# Substitutions in a minibinder against dihydrofolate reductase

The target is dihydrofolate reductase.

Target sequence: MLSLIAAVTDKGIIGNEGTLIWTIKKDLKHFREKTMGKKMIMGRTTFESFRKPLPGREHIVLTRDESYDVPEGVKLIHGMEEALEYSKLDEEVFVIGGGEIYRKLILHCSTLYITWVHNDFEGDTVFPIEMLDSFELVESIDDTDEESGMKLTFAEYRKKTRKN

Starting binder sequence: QEEKEKREKIEKEADKLIDRFIKAIKENDEKEYKEVVKEMKKLASQIYSKDTVEDYFEDLDYAWKNKKASPYQYYQDLFKLFFF

All structures and binding effects described here are computed, not measured.

## 1. Ile47Leu and Phe83Val

Carrying Ile47Leu and Phe83Val, the binder is predicted to bind like the baseline, here the starting design. Leu47 rests against target Pro55, as isoleucine does. In binder helix 4, the smaller Val83 loses contact with target Lys25 but keeps Leu28 and a backbone hydrogen bond to Arg32. Neither substitution is retained.

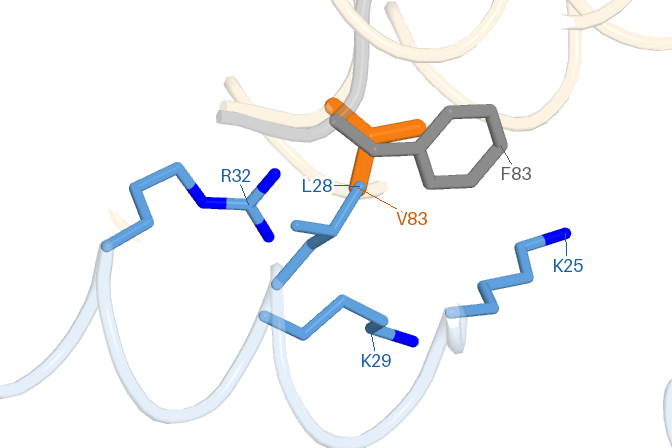
Phe83Val near target Lys25, Leu28, Lys29 and Arg32, with the old side chain gray, the new one orange and target residues blue. These views use one predicted model apiece and draw its polar contacts as dashes; the text goes by what most predictions agree on, which may be fewer bonds.

## 2. Glu11Met and Asp15Val

With Glu11Met and Asp15Val, computed affinity falls far below the baseline. The original helix 1 acids form salt bridges, Glu11 with target Arg32 and Asp15 with target Lys25. Hydrophobic replacements cannot pair with these charges, which may explain why the mutant cannot be reliably placed.

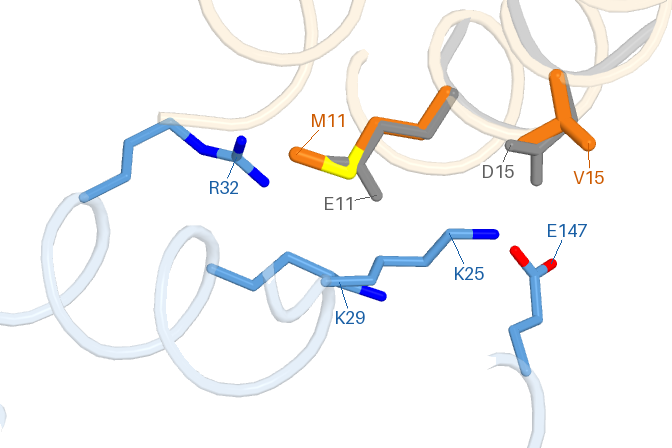
Glu11Met and Asp15Val, overlaid on the baseline pose, near target Lys25, Lys29, Arg32 and Glu147.

## 3. Arg7Gln and Phe83Glu

Predicted binding strength for the Arg7Gln and Phe83Glu mutant is far lower than for the baseline, and its position is uncertain. Binder Arg7 originally lies against target Arg32 despite their like charges. Glu83 would bring a charge to where phenylalanine covers target Leu28, a plausible cost, though the two substitutions cannot be separated.

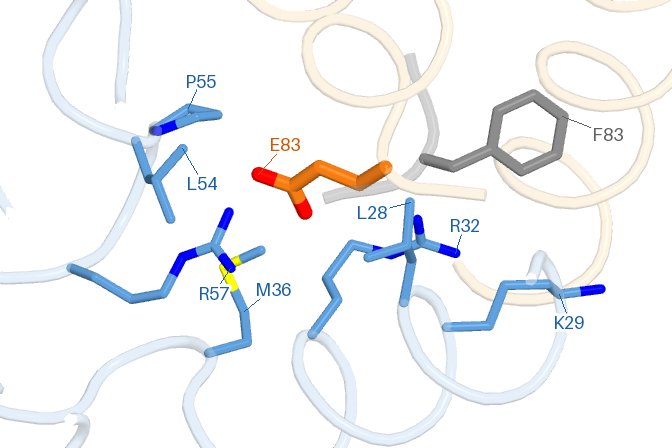
Phe83Glu, overlaid on the baseline pose, near target Leu28, Lys29, Arg32 and Arg57.

## 4. Phe83Asp and Phe84Ile

If tested, Phe83Asp with Phe84Ile is expected to come out far behind the baseline. The binder's terminal Phe84 sits among target Leu28, Phe31, Phe50 and Leu54. Branched isoleucine may fit this hydrophobic pocket poorly, and aspartate removes the nonpolar surface next door. No dependable complex emerges.

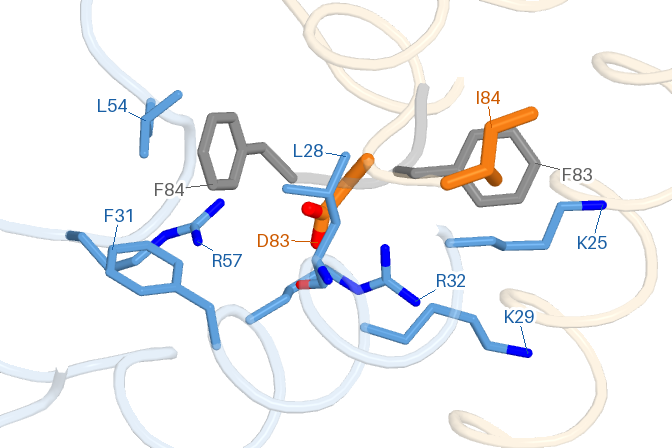
Phe83Asp and Phe84Ile, overlaid on the baseline pose, near target Leu28, Phe31, Arg32 and Leu54.

## 5. Asp77Leu and Phe83Leu

The modelled effect of Asp77Leu with Phe83Leu is unfavorable. In helix 4, Leu77 gives up aspartate's salt bridge to target Arg51, which binder Asp59 takes over. Leu83 keeps the old contacts and adds target Lys29, while binder Arg7 leaves target Arg32. With such mixed changes, the cause is unclear.

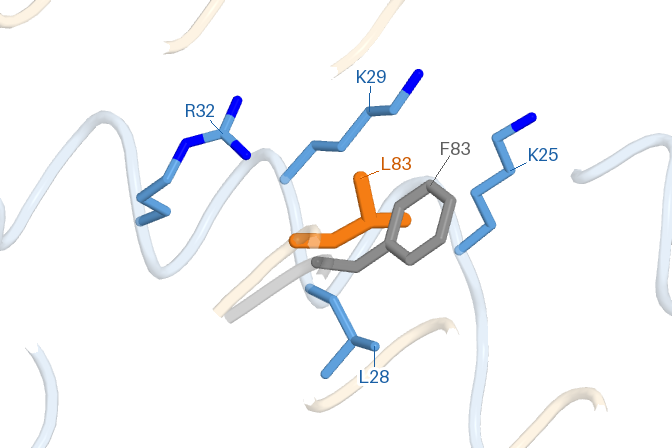
Phe83Leu near target Lys25, Leu28, Lys29 and Arg32.

## 6. Gln73Glu

Carrying Gln73Glu, the binder is predicted to bind about as well as the baseline. Neither side chain at this helix 4 position makes a lasting target contact, so the added charge apparently has little to act on. Gln73 stays.

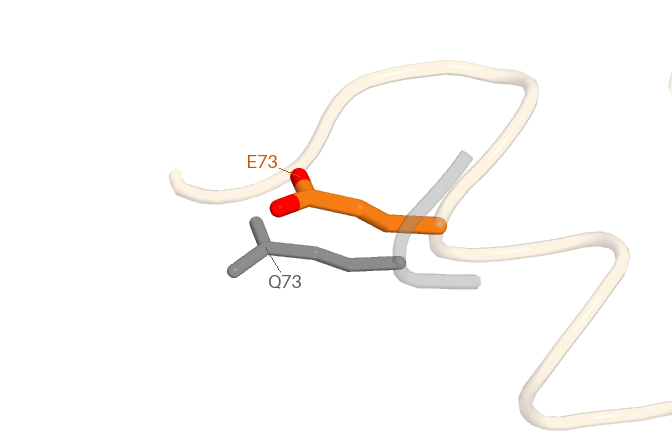
Gln73Glu, with no target residue close enough to be drawn.

## 7. Arg7Leu and Asp15His

With Arg7Leu and Asp15His, computed affinity drops sharply and the binding geometry becomes uncertain. The pair removes like charges near target Arg32 and Glu147, but also the acid that pairs with target Lys25. That loss may outweigh any relief from repulsion.

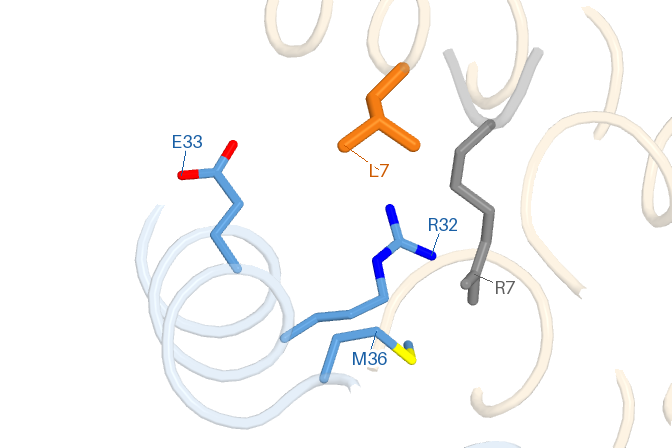
Arg7Leu near target Arg32, Glu33 and Met36.

## 8. Lys80His and Phe84Ser

Predicted binding for the Lys80His and Phe84Ser mutant is far weaker than for the baseline, with no reliable placement. Lys80, in helix 4, originally just grazes target Leu28 and Ser49. Small, polar Ser84 could not fill the hydrophobic pocket, although either substitution may contribute.

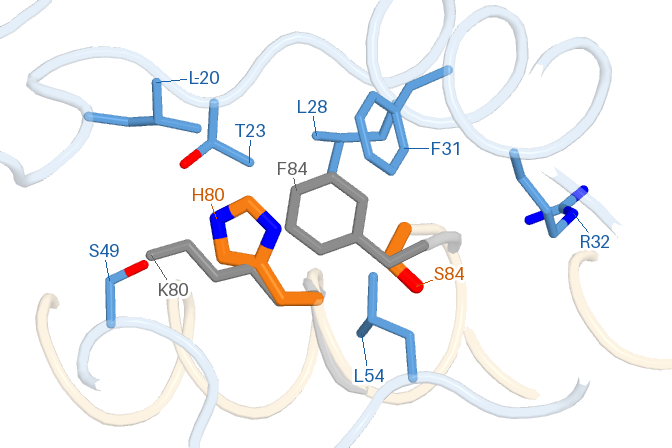
Lys80His and Phe84Ser, overlaid on the baseline pose, near target Leu20, Leu28, Phe31, Ser49 and Leu54.

## 9. Asp15Tyr

If tested, Asp15Tyr is expected to fall far behind the baseline. This substitution alone leaves the complex poorly defined. Tyrosine cannot form the salt bridge to target Lys25, and, like the valine and histidine mutants, it suggests that binder position 15 needs a negative charge.

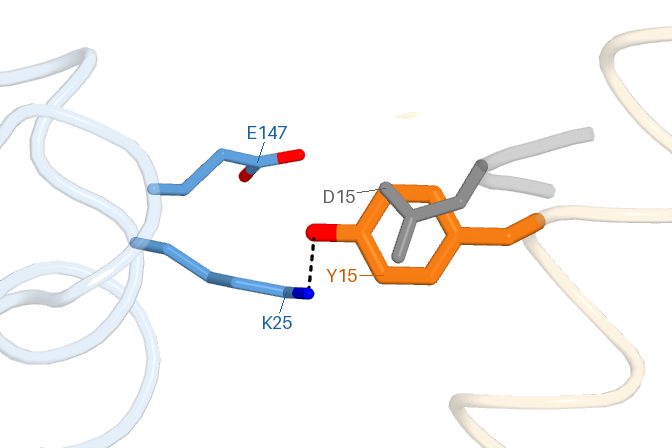
Asp15Tyr near target Lys25 and Glu147.

## 10. Phe84Met

The modelled effect of Phe84Met is favorable. Methionine keeps the same contacts with target Leu28, Phe31, Phe50 and Leu54, and the backbone hydrogen bond to Arg57, so these do not explain the gain. Its flexible, unbranched chain may fit the pocket more comfortably. This mutant becomes the baseline.

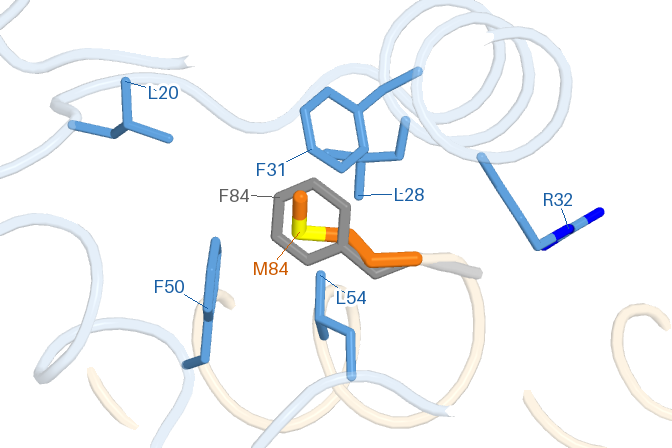
Phe84Met among target Leu28, Phe31, Phe50 and Leu54.

## 11. Gln76Met

Carrying Gln76Met, the binder is predicted to bind far worse than the new baseline. There, Gln76 in helix 4 hydrogen-bonds to the backbone of target Leu20. Methionine is similar in length but lacks the amide, and losing that bond may be why the mutant has no well-defined position.

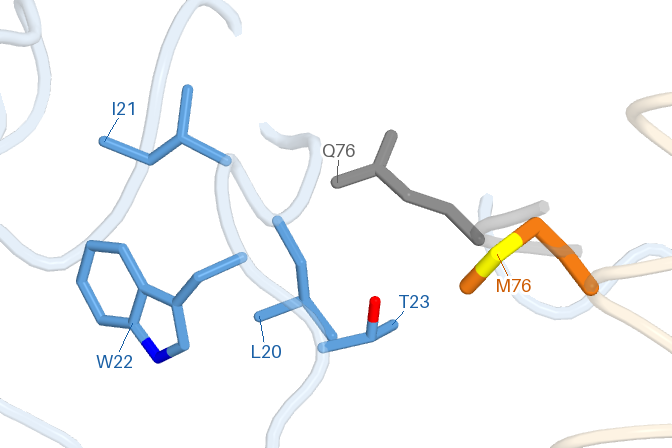
Gln76Met near target Leu20, Ile21, Trp22 and Thr23.

## 12. Lys80Ser

With Lys80Ser, computed affinity decreases steeply and the complex cannot be modelled with confidence. Binder Lys80 only brushes target Leu20, Leu28 and Ser49, so its contacts do not account for a loss this large.

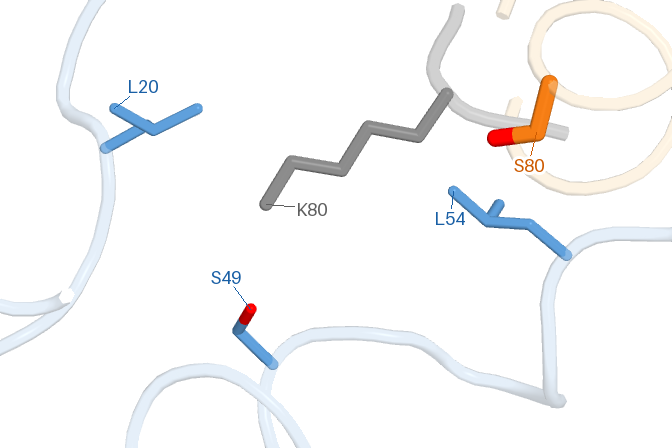
Lys80Ser near target Leu20, Ser49 and Leu54.

## 13. Glu11Asp and Tyr75Arg

Predicted binding strength for the Glu11Asp and Tyr75Arg mutant is higher than for the baseline. The shorter Asp11 keeps the salt bridge to target Arg32 and now also touches Lys29. In helix 4, Tyr75 merely skims target Thr23 and Glu147, whereas Arg75 forms a salt bridge with Glu147.

Elsewhere, binder Gln76 hydrogen-bonds to target Thr23, binder Phe79 reaches Glu147, and binder Phe82 gains a backbone hydrogen bond to Arg32, while binder Tyr56 leaves target Lys52. Better charge pairing is a plausible cause, but neither substitution can be credited alone. Both join Met84 in the baseline.

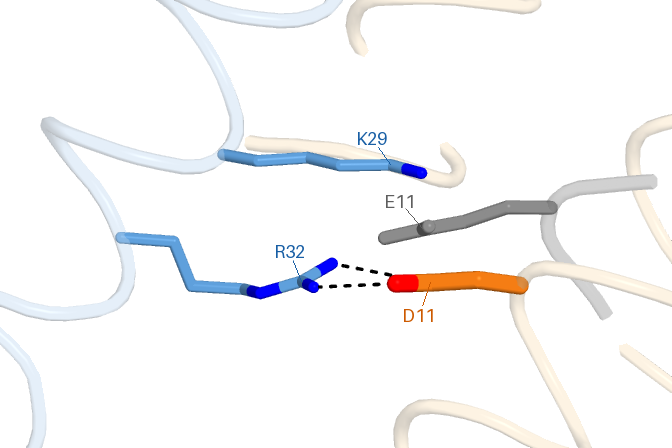
Glu11Asp near target Lys29 and Arg32.

## 14. Asp15Glu

If tested, Asp15Glu is expected to come out level with the baseline. The longer acid keeps the salt bridge to target Lys25 and adds another to Lys29, without a clear benefit. Charge seems to matter more than length here, and Asp15 stays.

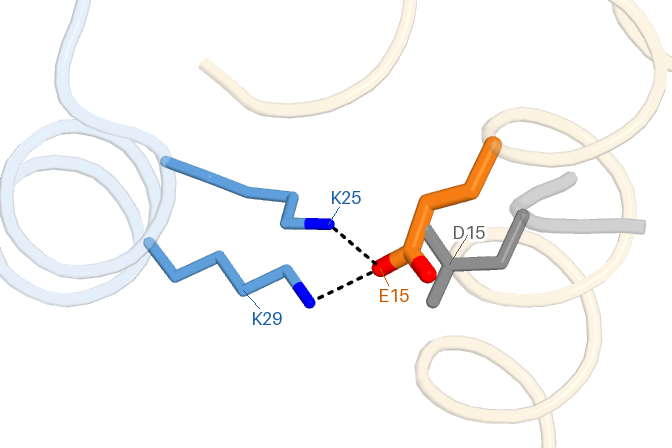
Asp15Glu near target Lys25 and Lys29.

## 15. Phe79Tyr

The modelled effect of Phe79Tyr is roughly neutral. The helix 4 ring still lies against target Lys25 and Glu147. It gains a hydrogen bond to Glu147 but loses contact with Thr23, changes that may offset each other. Phe79 is kept.

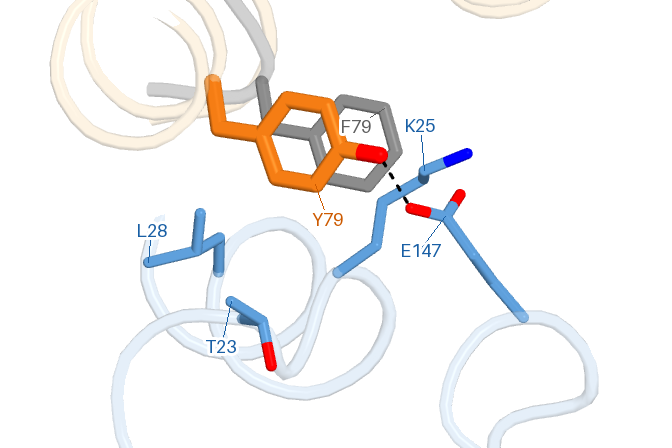
Phe79Tyr near target Thr23, Lys25, Leu28 and Glu147.

## 16. Phe82Leu and Phe83Leu

Carrying Phe82Leu and Phe83Leu, the binder is predicted to bind worse than the baseline. Leu82 loses the backbone hydrogen bond to target Arg32, and Leu83 keeps Lys25 and Lys29 but loses Leu28. The end of helix 4 probably sits less snugly, despite a new hydrogen bond from binder Tyr72 to the backbone of target Ile21.

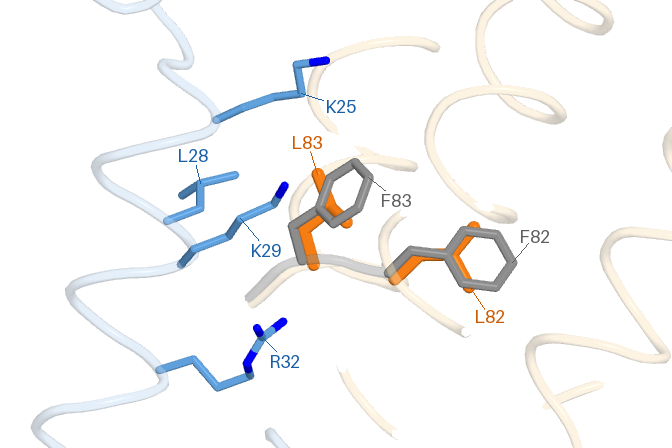
Phe82Leu and Phe83Leu near target Lys25, Leu28, Lys29 and Arg32.

## 17. Asp11Ile

With Asp11Ile, computed affinity decreases relative to the baseline. Isoleucine still touches target Lys29 but cannot form the salt bridge to Arg32. Binder Phe82 and Phe83 also lose their backbone hydrogen bonds to Arg32, suggesting that the acid helps hold this arginine in place for helix 4.

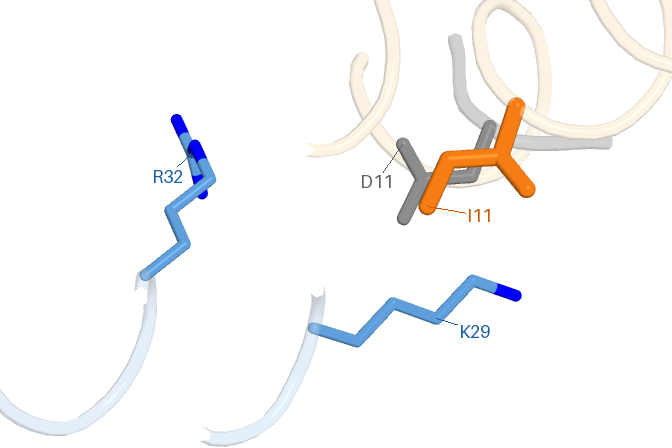
Asp11Ile near target Lys29 and Arg32.

## 18. Thr52Tyr and Lys80Trp

Predicted binding strength for the Thr52Tyr and Lys80Trp mutant is lower than for the baseline. In helix 3, Tyr52 touches target Lys52 as threonine does. Trp80 replaces lysine's glancing contacts with firmer ones to target Leu20, Thr23 and Phe50, but binder Ile47 leaves target Pro55. The added bulk may shift the binder. Neither substitution is retained.

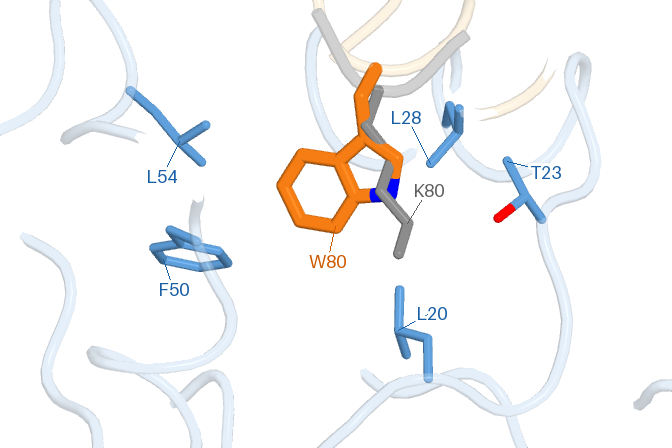
Lys80Trp near target Leu20, Thr23, Leu28, Phe50 and Leu54.

## Resulting design

The best design overall carries Glu11Asp, Tyr75Arg and Phe84Met. It is predicted to bind far better than the starting design, with a confidently modelled interface.

Final binder sequence: QEEKEKREKIDKEADKLIDRFIKAIKENDEKEYKEVVKEMKKLASQIYSKDTVEDYFEDLDYAWKNKKASPYQYRQDLFKLFFM

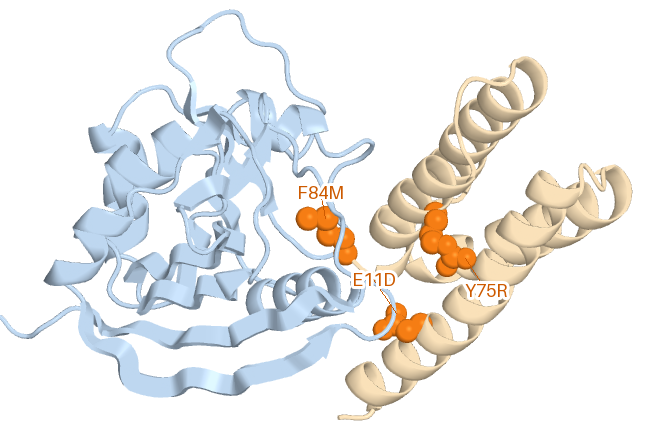
The final complex, with the target pale blue, the binder pale orange and side chains that differ from the start as orange spheres.

## What the predictions favor

The predictions favor a hydrophobic anchor surrounded by matched charges. At binder position 84, methionine is preferred to phenylalanine in the pocket of target Leu28, Phe31, Phe50 and Leu54. Position 83 suits a nonpolar side chain against Leu28, and keeping phenylalanine at 82 and 83 is the safer choice. Position 79 accepts phenylalanine or tyrosine.

Acids are favored at binder positions 11 and 15, facing target Arg32 and Lys25. The best design also pairs binder Arg75 with target Glu147 and binder Asp77 with target Arg51, though neither is tested alone. Position 76 favors glutamine's hydrogen-bonding amide, and Lys80 is best left in place despite its faint contacts.

The predictions argue against uncharged residues at 11 or 15 and methionine at 76. Acids at 83 and serine or isoleucine at 84 also look risky, although they appear only in double mutants. Extra contacts alone, as with Glu15 or Trp80, do not ensure better predicted binding.